# A nanobody against inositol-phosphate phosphatase, edit by edit

The target is an inositol-phosphate phosphatase from Digenea, or possibly one domain of it: MLTKRLVDVHAFSDSQPELAVVYNPILKWLFHGIRNQGAFLNDKQIHTSKLQDLSQALVLTDWGGDRNPSVLDIKSNNIRQIISKARGVRTMGSAALHMCQIAAGNGDIFFEFGIHCWDYAAAVLIVREAGGFCCNFDGKPVDLMARNVICAGTPELANALIPLIQPVGYARD

The starting binder is a nanobody of 115 residues: EVQLVESGGGLVQAGESLRLSCAASGSISEIDIAGWYRQPPGKQREGVAAITDDGRSFYAESVKGRFAISKANAKNTVYLQMNSLRPEDTAVYYCKVIADDFSYWGQGTQVTVSS

The predicted pose of the binder on its target:
């Protein structure tokens, strides 16, 4: 029986990503981005949504792999706060695929705590090349080792999300 | 056990060509995606090219038009044809292969391009 697999390839040059590929071989979704050349899904150029209003937003997120009950409570309350304000929440079980859906305009904003740099580094380039915005939960530019990310079609959505969410801290990568 | 062995590196003059090979030893079913990375002296490892299981290829801007990635599925081997080499292409080149839900790296092969 075939299992779902997520495959990603990414590269860095002087802390700047140059090439990113995220591939789901079961669904045949090939996302790619090359710095200054745009982002693509199956060779069709993709763009983020430009939604700025959180109340209309589709929010993507996940609980991740950490099963500590106090952490699960924080993350579950974060989702509760979001659904009280946003149009909806979806979860797909993968940070890289979530971010690629933001890049394709199929969701408006993604966030997660407890991720590792190898889980999302490729997708940061893909989101940026699709015209999107990525930051850490302090609103600063992405530090890939900081164990958290927000990516959105617009900085306005990221700024609207940050005050609703209680962060969960993890040791740096 | 699967291991990747890179070969084909060496010392060449600017404008010359090299062909790198990356052969997977051991038992793997099918390569889902493969890529070539390089680490220039004193710099971080950077992606150069990638190829998918259906044969589509992708290149960093700095090598587009000069480098070509390919694979031979029957041999579980990935190639990087490097043409019109420049001194800035000097680096250790690494192969990465993703197959059967695992990621594999080679040990690297040195490419040195003199002016």
């Amino acid at each position: 029986m075939l299992t779902k697999r997520l495959v990603d390839v990414h590269a860095f040059s002087d802390s700047q990503p140059e090439l990113a590929v995220v591939y789901n071989p079961i669904l045949k979704w090939l996302f790619h981005g090359i710095r200054n050349q745009g982002a693509f899904l199956n060779d069709k150029q993709i763009h983020t949504s430009k939604l700025q209003d959180l109340s209309q937003a589709l929010v993507l997120t996940d609980w991740g792999g950490d099963r500590n009950p106090s952490v699960l409570d924080i993350k579950s309350n974060n989702i509760r706060q979001i659904i009280s304000k946003a149009r909806g929440v979806r979860t797909m079980g993968s940070a890289a695929l979530h971010m690629c859906q933001i890049a394709a305009g199929n969701g408006d904003i993604f966030f997660e705590f407890g991720i590792h740099c190898w889980d999302y580094a490729a997708a940061v380039l893909i989101v940026r090349e699709a015209g999107g915005f990525c930051c850490n939960f302090d609103g600063k530019p992405v530090d890939l080792m900081a164990r958290n990310v927000i990516c959105a079609g617009t900085p306005e959505l990221a700024n609207a999300l940050i005050p609703l969410i209680q962060p969960v801290g993890y040791a740096r990568d | 056990e699967v291991q990747l062995v890179e070969s084909g590196g060496g010392l060449v003059q600017a404008g010359e060509s090299l062909r790198l090979s990356c052969a997977a030893s051991g038992s793997i079913s099918e390569i889902d995606i493969a890529g070539w990375y390089r680490q220039p002296p004193g710099k971080q490892r950077e992606g150069v090219a990638a190829i998918t299981d259906d044969g589509r290829s992708f290149y960093a801007e700095s090598v587009k038009g000069r480098f070509a990635i390919s694979k031979a599925n029957a041999k579980n081997t990935v190639y990087l044809q490097m043409n019109s080499l420049r001194p800035e292409d000097t680096a250790v080149y690494y192969c990465k292969v993703i197959a059967d839900d695992f990621s594999y790296w080679g040990q690297g092969t040195q490419v040195t391009v003199s002016s």

The site is a patch of target β-strands with adjoining loops and a short helical stretch. It mixes nonpolar and aromatic side chains (Leu6, Leu19, Val21, Tyr23, Leu30) with charged ones (Lys4, Arg5, Asp8, Glu18, Lys28).

All structures and binding outcomes here are computed, not measured. Each variant is compared with the parent, the best design so far; the first parent is the starting nanobody, which has no reliable pose on the target. Edits are always in the binder, numbered sequentially rather than by an antibody scheme.

## 1. Ile33Arg and Phe58Leu

Ile33 lies in the first binding loop, CDR1, and Phe58 in CDR2; neither has assignable contacts. In terms of predicted binding, the pair is a step backward from the parent. The variant cannot be placed reliably either, so contacts offer no explanation.

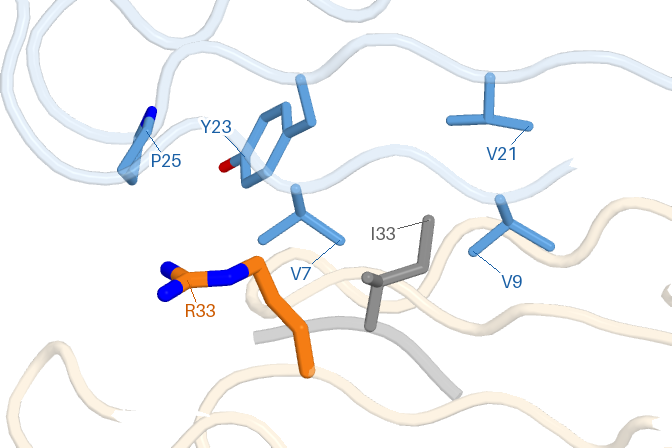
Ile33Arg near target Val7, Val9, Val21 and Tyr23, with the old side chain gray, the new one orange and target residues blue. These views use one predicted model apiece and draw its polar contacts as dashes; a bond that most other predictions lack is treated as absent in the text.

## 2. Ile33Leu

The same CDR1 isoleucine, still without defined partners, becomes its isomer. Following Ile33Leu, modelled binding is enhanced, and the variant becomes the parent. A pose emerges with Leu33 against target Val7, Asp8, Val9 and Val21. Size and hydrophobicity hardly change, so shape is the likely cause: leucine branches one carbon farther from the backbone and may settle more easily among the valines.

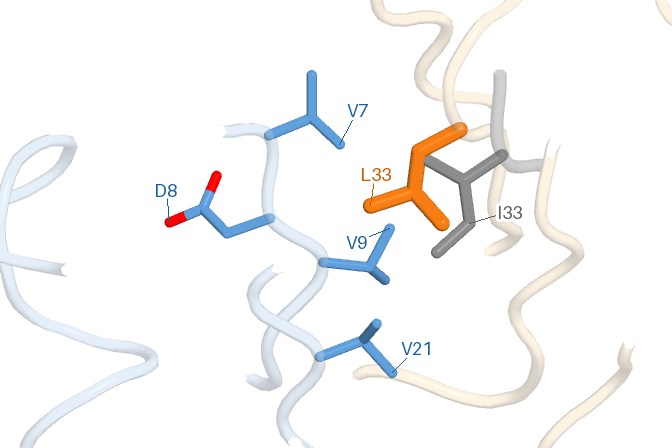
Ile33Leu beside target Val7, Asp8, Val9 and Val21.

## 3. Gly35Asp

Gly35, at the end of CDR1, makes no consistent contact with the target. With aspartate here, the variant is predicted to underperform the parent. The pose becomes uncertain, perhaps because a carboxylate is crowded at this position or repelled by target Asp8.

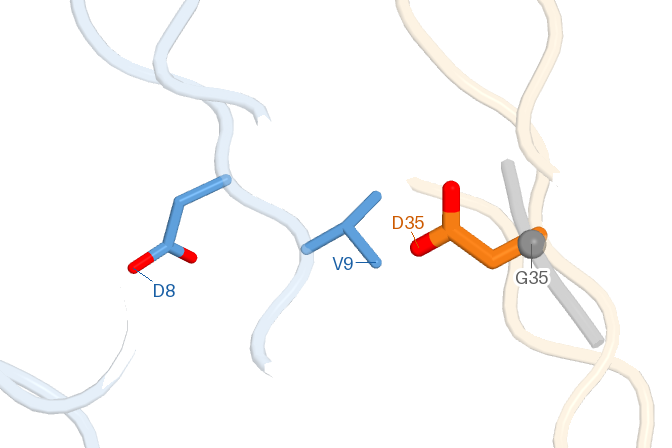
Gly35Asp near target Asp8 and Val9.

## 4. Asp32Leu and Thr52His

Asp32 in CDR1 forms a salt bridge with target Lys4, while Thr52 in CDR2 rests on target Tyr23 and Leu30. For computed binding, these edits are a large step backward. No dependable pose remains. Either the lost charge pair or the bulk of histidine could be responsible.

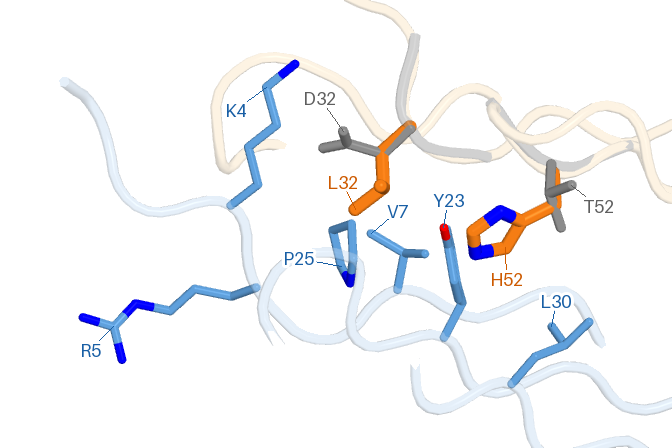
Asp32Leu and Thr52His, overlaid on the parent's pose, with target Lys4, Arg5, Tyr23 and Leu30.

## 5. Asp32Ser and Phe58Met

Asp32 pairs with target Lys4, and Phe58 lies against target Val21, Leu30 and His32. After both edits, predicted binding is greatly enhanced, and both are carried forward.

Ser32 contacts target Arg5 and Pro25, while Met58 keeps the ring's partners. Elsewhere, binder Leu33 reaches target Tyr23, binder Arg56 hydrogen-bonds to target Asn42, and binder Ala60 meets target Glu18, though binder Glu61 loses a hydrogen bond to target Gln37. Flexible methionine may let the whole face seat better, but this variant alone cannot divide the credit.

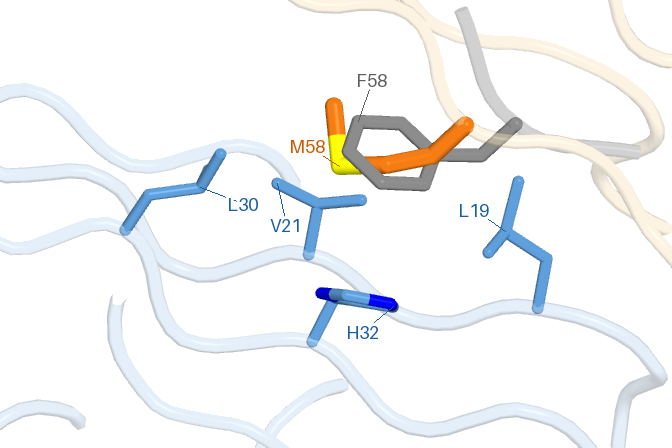
Phe58Met among target Leu19, Val21, Leu30 and His32.

## 6. Lys96Gly

Lys96 in CDR3 only grazes target Asp8. Stripped of this side chain, the variant is expected to fall short of the parent. Gly96 has no lasting contact, and binder Ser62 loses its hydrogen bond to target Glu18. The lysine may offer electrostatic attraction or support the loop, neither of which requires close packing on the target.

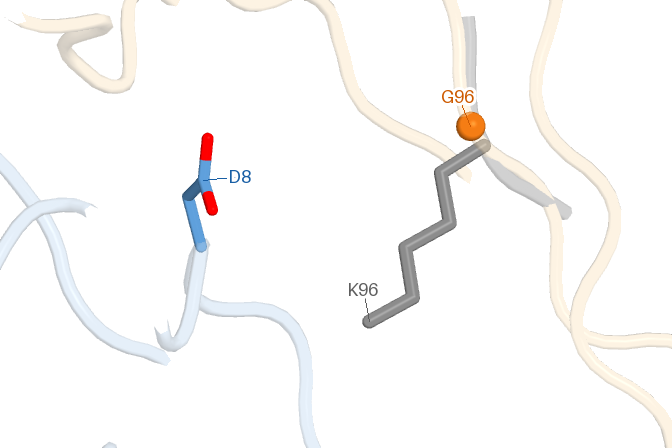
Lys96Gly near target Asp8.

## 7. Thr52Tyr and Tyr59Met

In CDR2, Thr52 sits on target Tyr23 and Leu30, and Tyr59 brushes target Leu19 and Ile34. In terms of modelled binding, the pair is a major setback. The binder no longer has a defined placement. Crowding by a large ring at position 52 is plausible, although Tyr59Met may contribute.

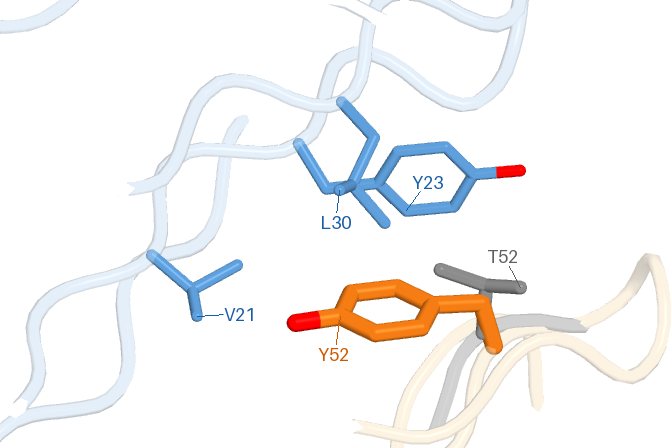
Thr52Tyr beside target Val21, Tyr23 and Leu30.

## 8. Arg56Asp and Tyr59Ile

Arg56 in CDR2 lies along target Leu30 and hydrogen-bonds to target Asn42; Tyr59 lightly contacts target Leu19 and Ile34. Following these edits, predicted binding is reduced. Asp56 keeps the Leu30 contact but not the hydrogen bond, and Ile59 skims only Ile34. A new salt bridge from binder Asp54 to target Lys28 apparently fails to compensate.

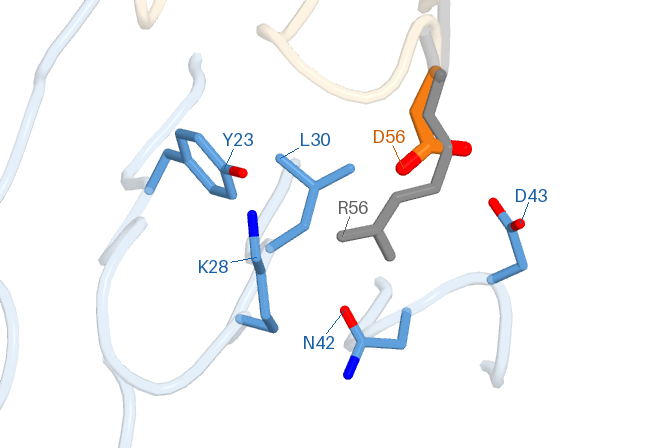
Arg56Asp with target Lys28, Leu30, Asn42 and Asp43.

## 9. Asp53Phe

Asp53 in CDR2 touches target Tyr23, hydrogen-bonds to it, and forms a salt bridge with target Lys28. The phenylalanine variant is predicted to underperform the parent by a wide margin. It has no trustworthy pose, probably because a phenyl ring can replace neither polar interaction and needs more room.

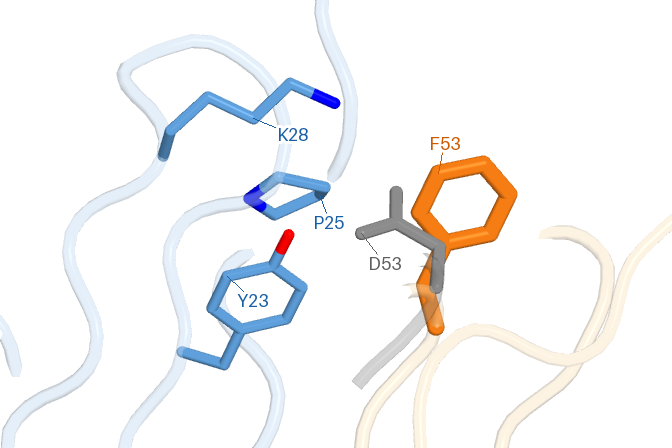
Asp53Phe beside target Tyr23, Pro25 and Lys28.

## 10. Leu33Thr

Leu33 nestles among target Leu6, Val7, Val21 and Tyr23. For predicted binding, Leu33Thr is a long step backward. Thr33 makes only glancing contact with Tyr23 and the pose shifts, parting binder Ser32 from target Pro25 and binder Glu61 from target Gln37. Threonine seems too short and polar for this patch, and it shares the β-branching of the original isoleucine.

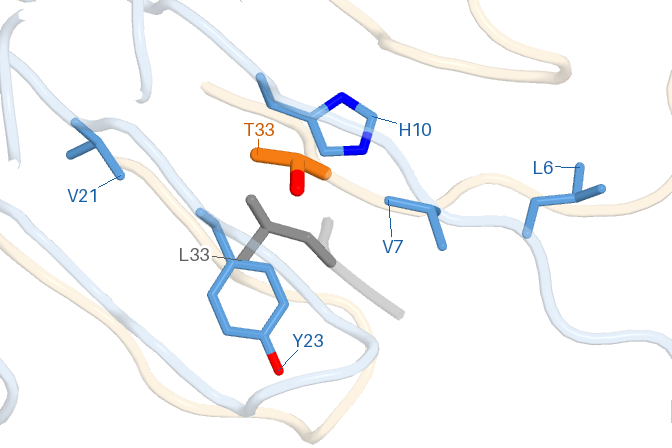
Leu33Thr among target Leu6, Val7, Val21 and Tyr23.

## 11. Met58Phe

This edit restores the original ring where Met58 contacts target Val21, Leu30 and His32. Following the reversion, computed binding is sharply reduced. Phe58 touches the same residues, but binder Arg56 loses its hydrogen bond to target Asn42, and binder Glu61 leaves target Gln37. Methionine therefore matters in its own right, at least alongside Ser32. The rigid ring may hold neighbouring binder residues away from their partners.

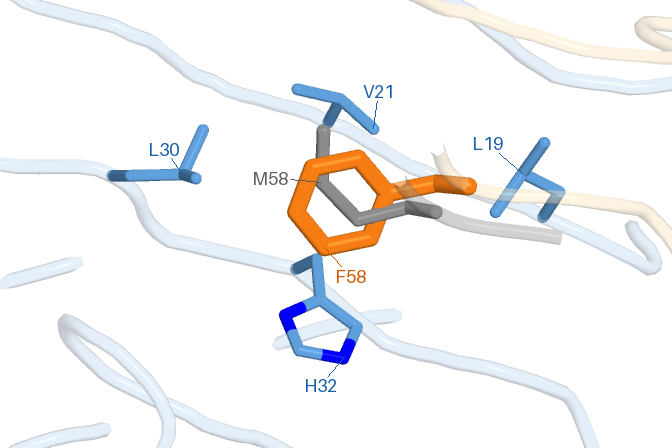
Met58Phe among target Leu19, Val21, Leu30 and His32.

## 12. Ala50Val

Ala50 in CDR2 just reaches target Leu19 and Val21. With valine here, the variant is expected to trail the parent badly. Val50 merely grazes Val21, and binder Leu33 and Met58 both lose their packing against that residue, suggesting that the added bulk acts as a wedge. Binder Arg56 gains a hydrogen bond to the target Lys28 backbone, and binder Glu46 escapes the like charge of target Glu18, but these changes appear insufficient.

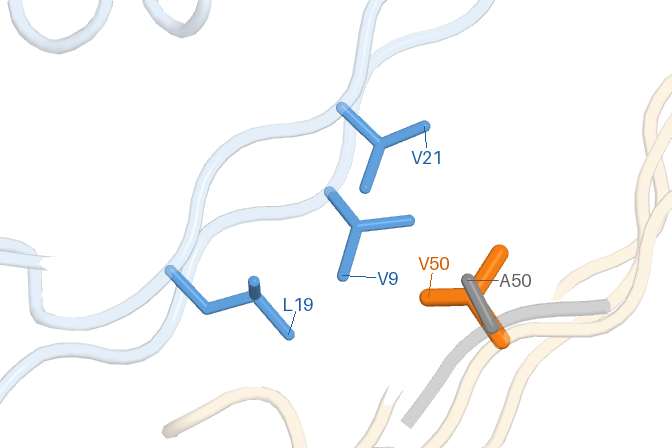
Ala50Val near target Val9, Leu19 and Val21.

## 13. Leu33Thr and Arg56Tyr

Leu33 contacts target Leu6, Val7, Val21 and Tyr23, while Arg56 engages target Leu30 and Asn42. In terms of modelled binding, the pair is a large loss. No reliable pose is found. Leu33Thr is already very damaging alone, so all that can be said of tyrosine is that it brings no rescue.

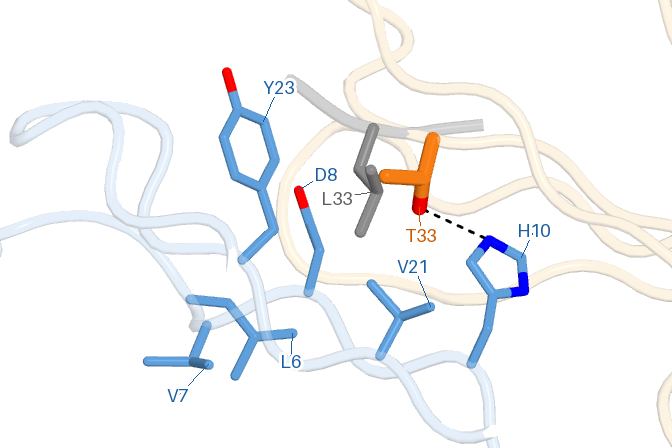
Leu33Thr with target Leu6, Val7, Asp8, Val21 and Tyr23.

## 14. Leu33Tyr

An aromatic side chain replaces the leucine lying against target Leu6, Val7, Val21 and Tyr23. After this edit, predicted binding drops steeply. The binder's placement becomes unclear. Tyrosine is probably too large and rigid for the space, and it brings a hydroxyl into largely nonpolar surroundings.

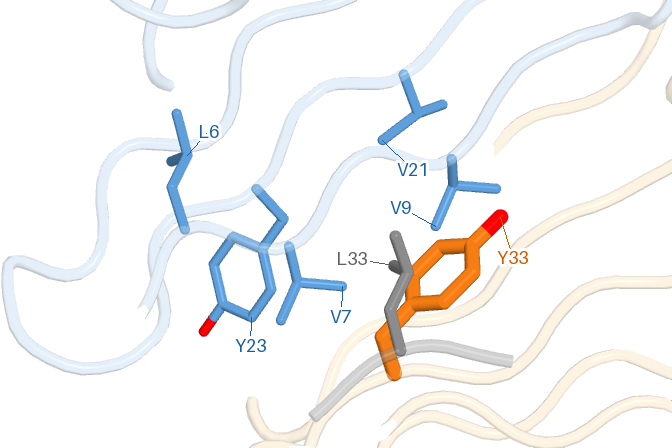
Leu33Tyr among target Leu6, Val7, Val9, Val21 and Tyr23.

## 15. Thr52Lys

Thr52, resting on target Tyr23 and Leu30, is now edited alone. The lysine variant is computed to perform far below the parent. It lacks a credible pose. A long cationic chain may fit poorly here and be repelled by target Lys28. Limited room would also account for the histidine and tyrosine variants.

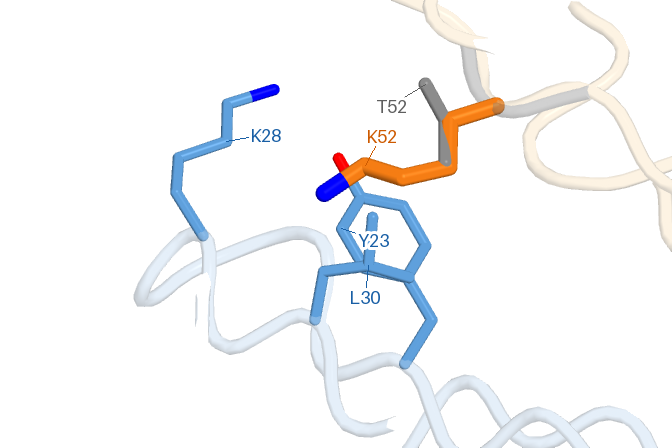
Thr52Lys, overlaid on the parent's pose, with target Tyr23, Lys28 and Leu30.

## 16. Leu33Met and Ile98Ala

Leu33 touches target Leu6, Val7, Val21 and Tyr23, and Ile98 in CDR3 lies on target Arg5 and Leu6. For expected binding, the pair is a large step backward. Met33 retains all those partners except Val7, whereas Ala98 only brushes target Lys4. The binder Gly47 backbone gains a hydrogen bond to target Asp8, but binder Glu61 leaves target Gln37. Lost packing at position 98 is a plausible cause, though methionine may share the blame.

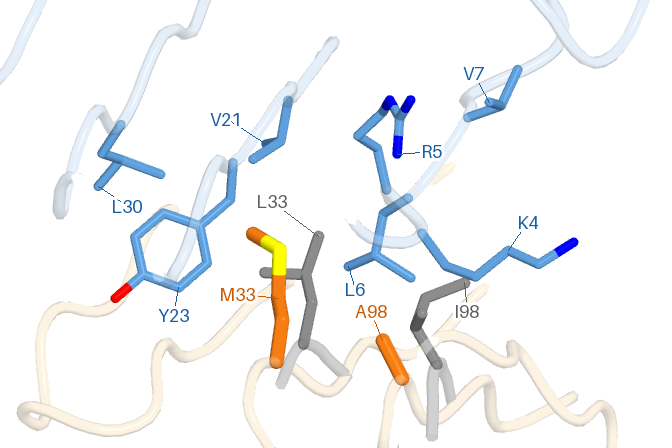
Leu33Met and Ile98Ala with target Lys4, Arg5, Leu6, Val21 and Tyr23.

## 17. Met58Val and Ile98Phe

Met58 contacts target Val21, Leu30 and His32, and Ile98 contacts target Arg5 and Leu6. Following these edits, predicted binding is enhanced, and the variant becomes the parent.

Val58 sits against target Leu19 and His32, and Phe98 against target Lys4 and Arg5. Binder Arg56 adds a hydrogen bond to the target Lys28 backbone. An aromatic face may suit the long cationic side chains, while compact valine may let CDR2 settle closer. Neither edit is tested alone.

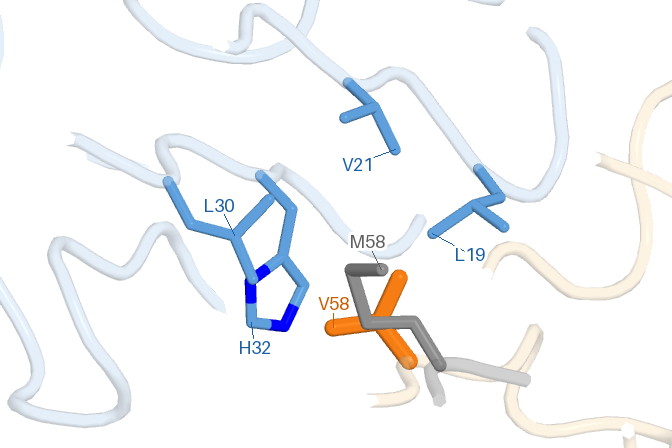
Met58Val among target Leu19, Val21, Leu30 and His32.

## 18. Leu33Glu and Tyr59Phe

In this parent, Leu33 meets target Lys4, Val21 and Tyr23, and Tyr59 skims target Leu19 and Ile34. The doubly edited variant is predicted to underperform the parent severely. No pose can be assigned with confidence. Burying a carboxylate at position 33 seems a likelier cause than removing a peripheral hydroxyl, but the effects are not separated.

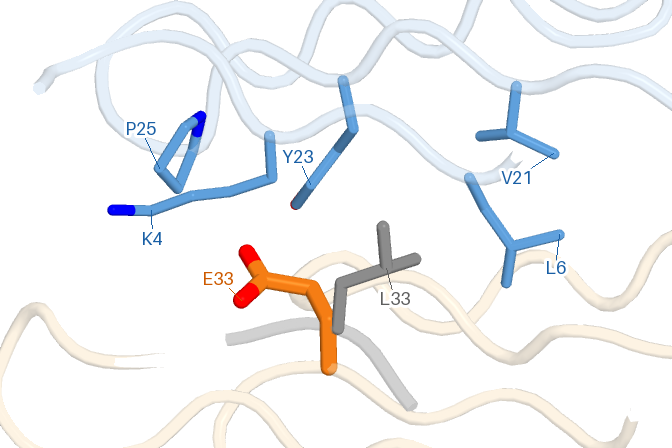
Leu33Glu, overlaid on the parent's pose, with target Lys4, Leu6, Val21 and Tyr23.

## What the target wants

The best design is variant 17, which differs from the start by Asp32Ser, Ile33Leu, Phe58Val and Ile98Phe. Its predicted binding is far better, and its interface is modelled with confidence.

Its sequence is: EVQLVESGGGLVQAGESLRLSCAASGSISEISLAGWYRQPPGKQREGVAAITDDGRSVYAESVKGRFAISKANAKNTVYLQMNSLRPEDTAVYYCKVFADDFSYWGQGTQVTVSS

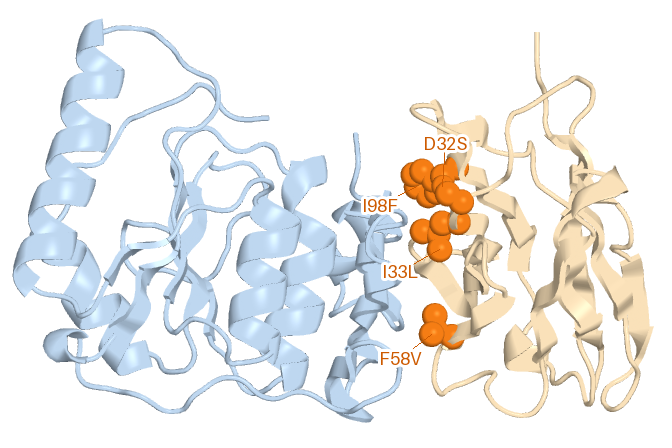
The final complex, with the target pale blue, the binder pale orange and side chains that differ from the start as orange spheres.

The predictions favor a closely fitted centre over target Val21, Tyr23 and Leu30. At binder position 33 they prefer leucine, which is nonpolar, medium-sized and unbranched at the β-carbon. Small side chains suit Ala50 and Thr52. Position 58 does better with methionine than phenylalanine, and better still with valine when Phe98 accompanies it against target Lys4 and Arg5. Serine serves at position 32, though its separate worth is unknown.

Around this centre, the models favor keeping polar partners: binder Asp53 for target Tyr23 and Lys28, binder Arg56 for target Asn42 and the Lys28 backbone, and the lightly engaged binder Lys96. The framework also takes part, with binder Tyr37, Arg45 and Ser62 bonding to the target's Val7 backbone, Asp8 and Glu18 respectively, although no edit tests these positions.

The predictions disfavor charged, short polar or aromatic side chains at position 33, added bulk at 50 or 52, aspartate at 35, and a hydrophobic ring in place of the carboxylate at 53.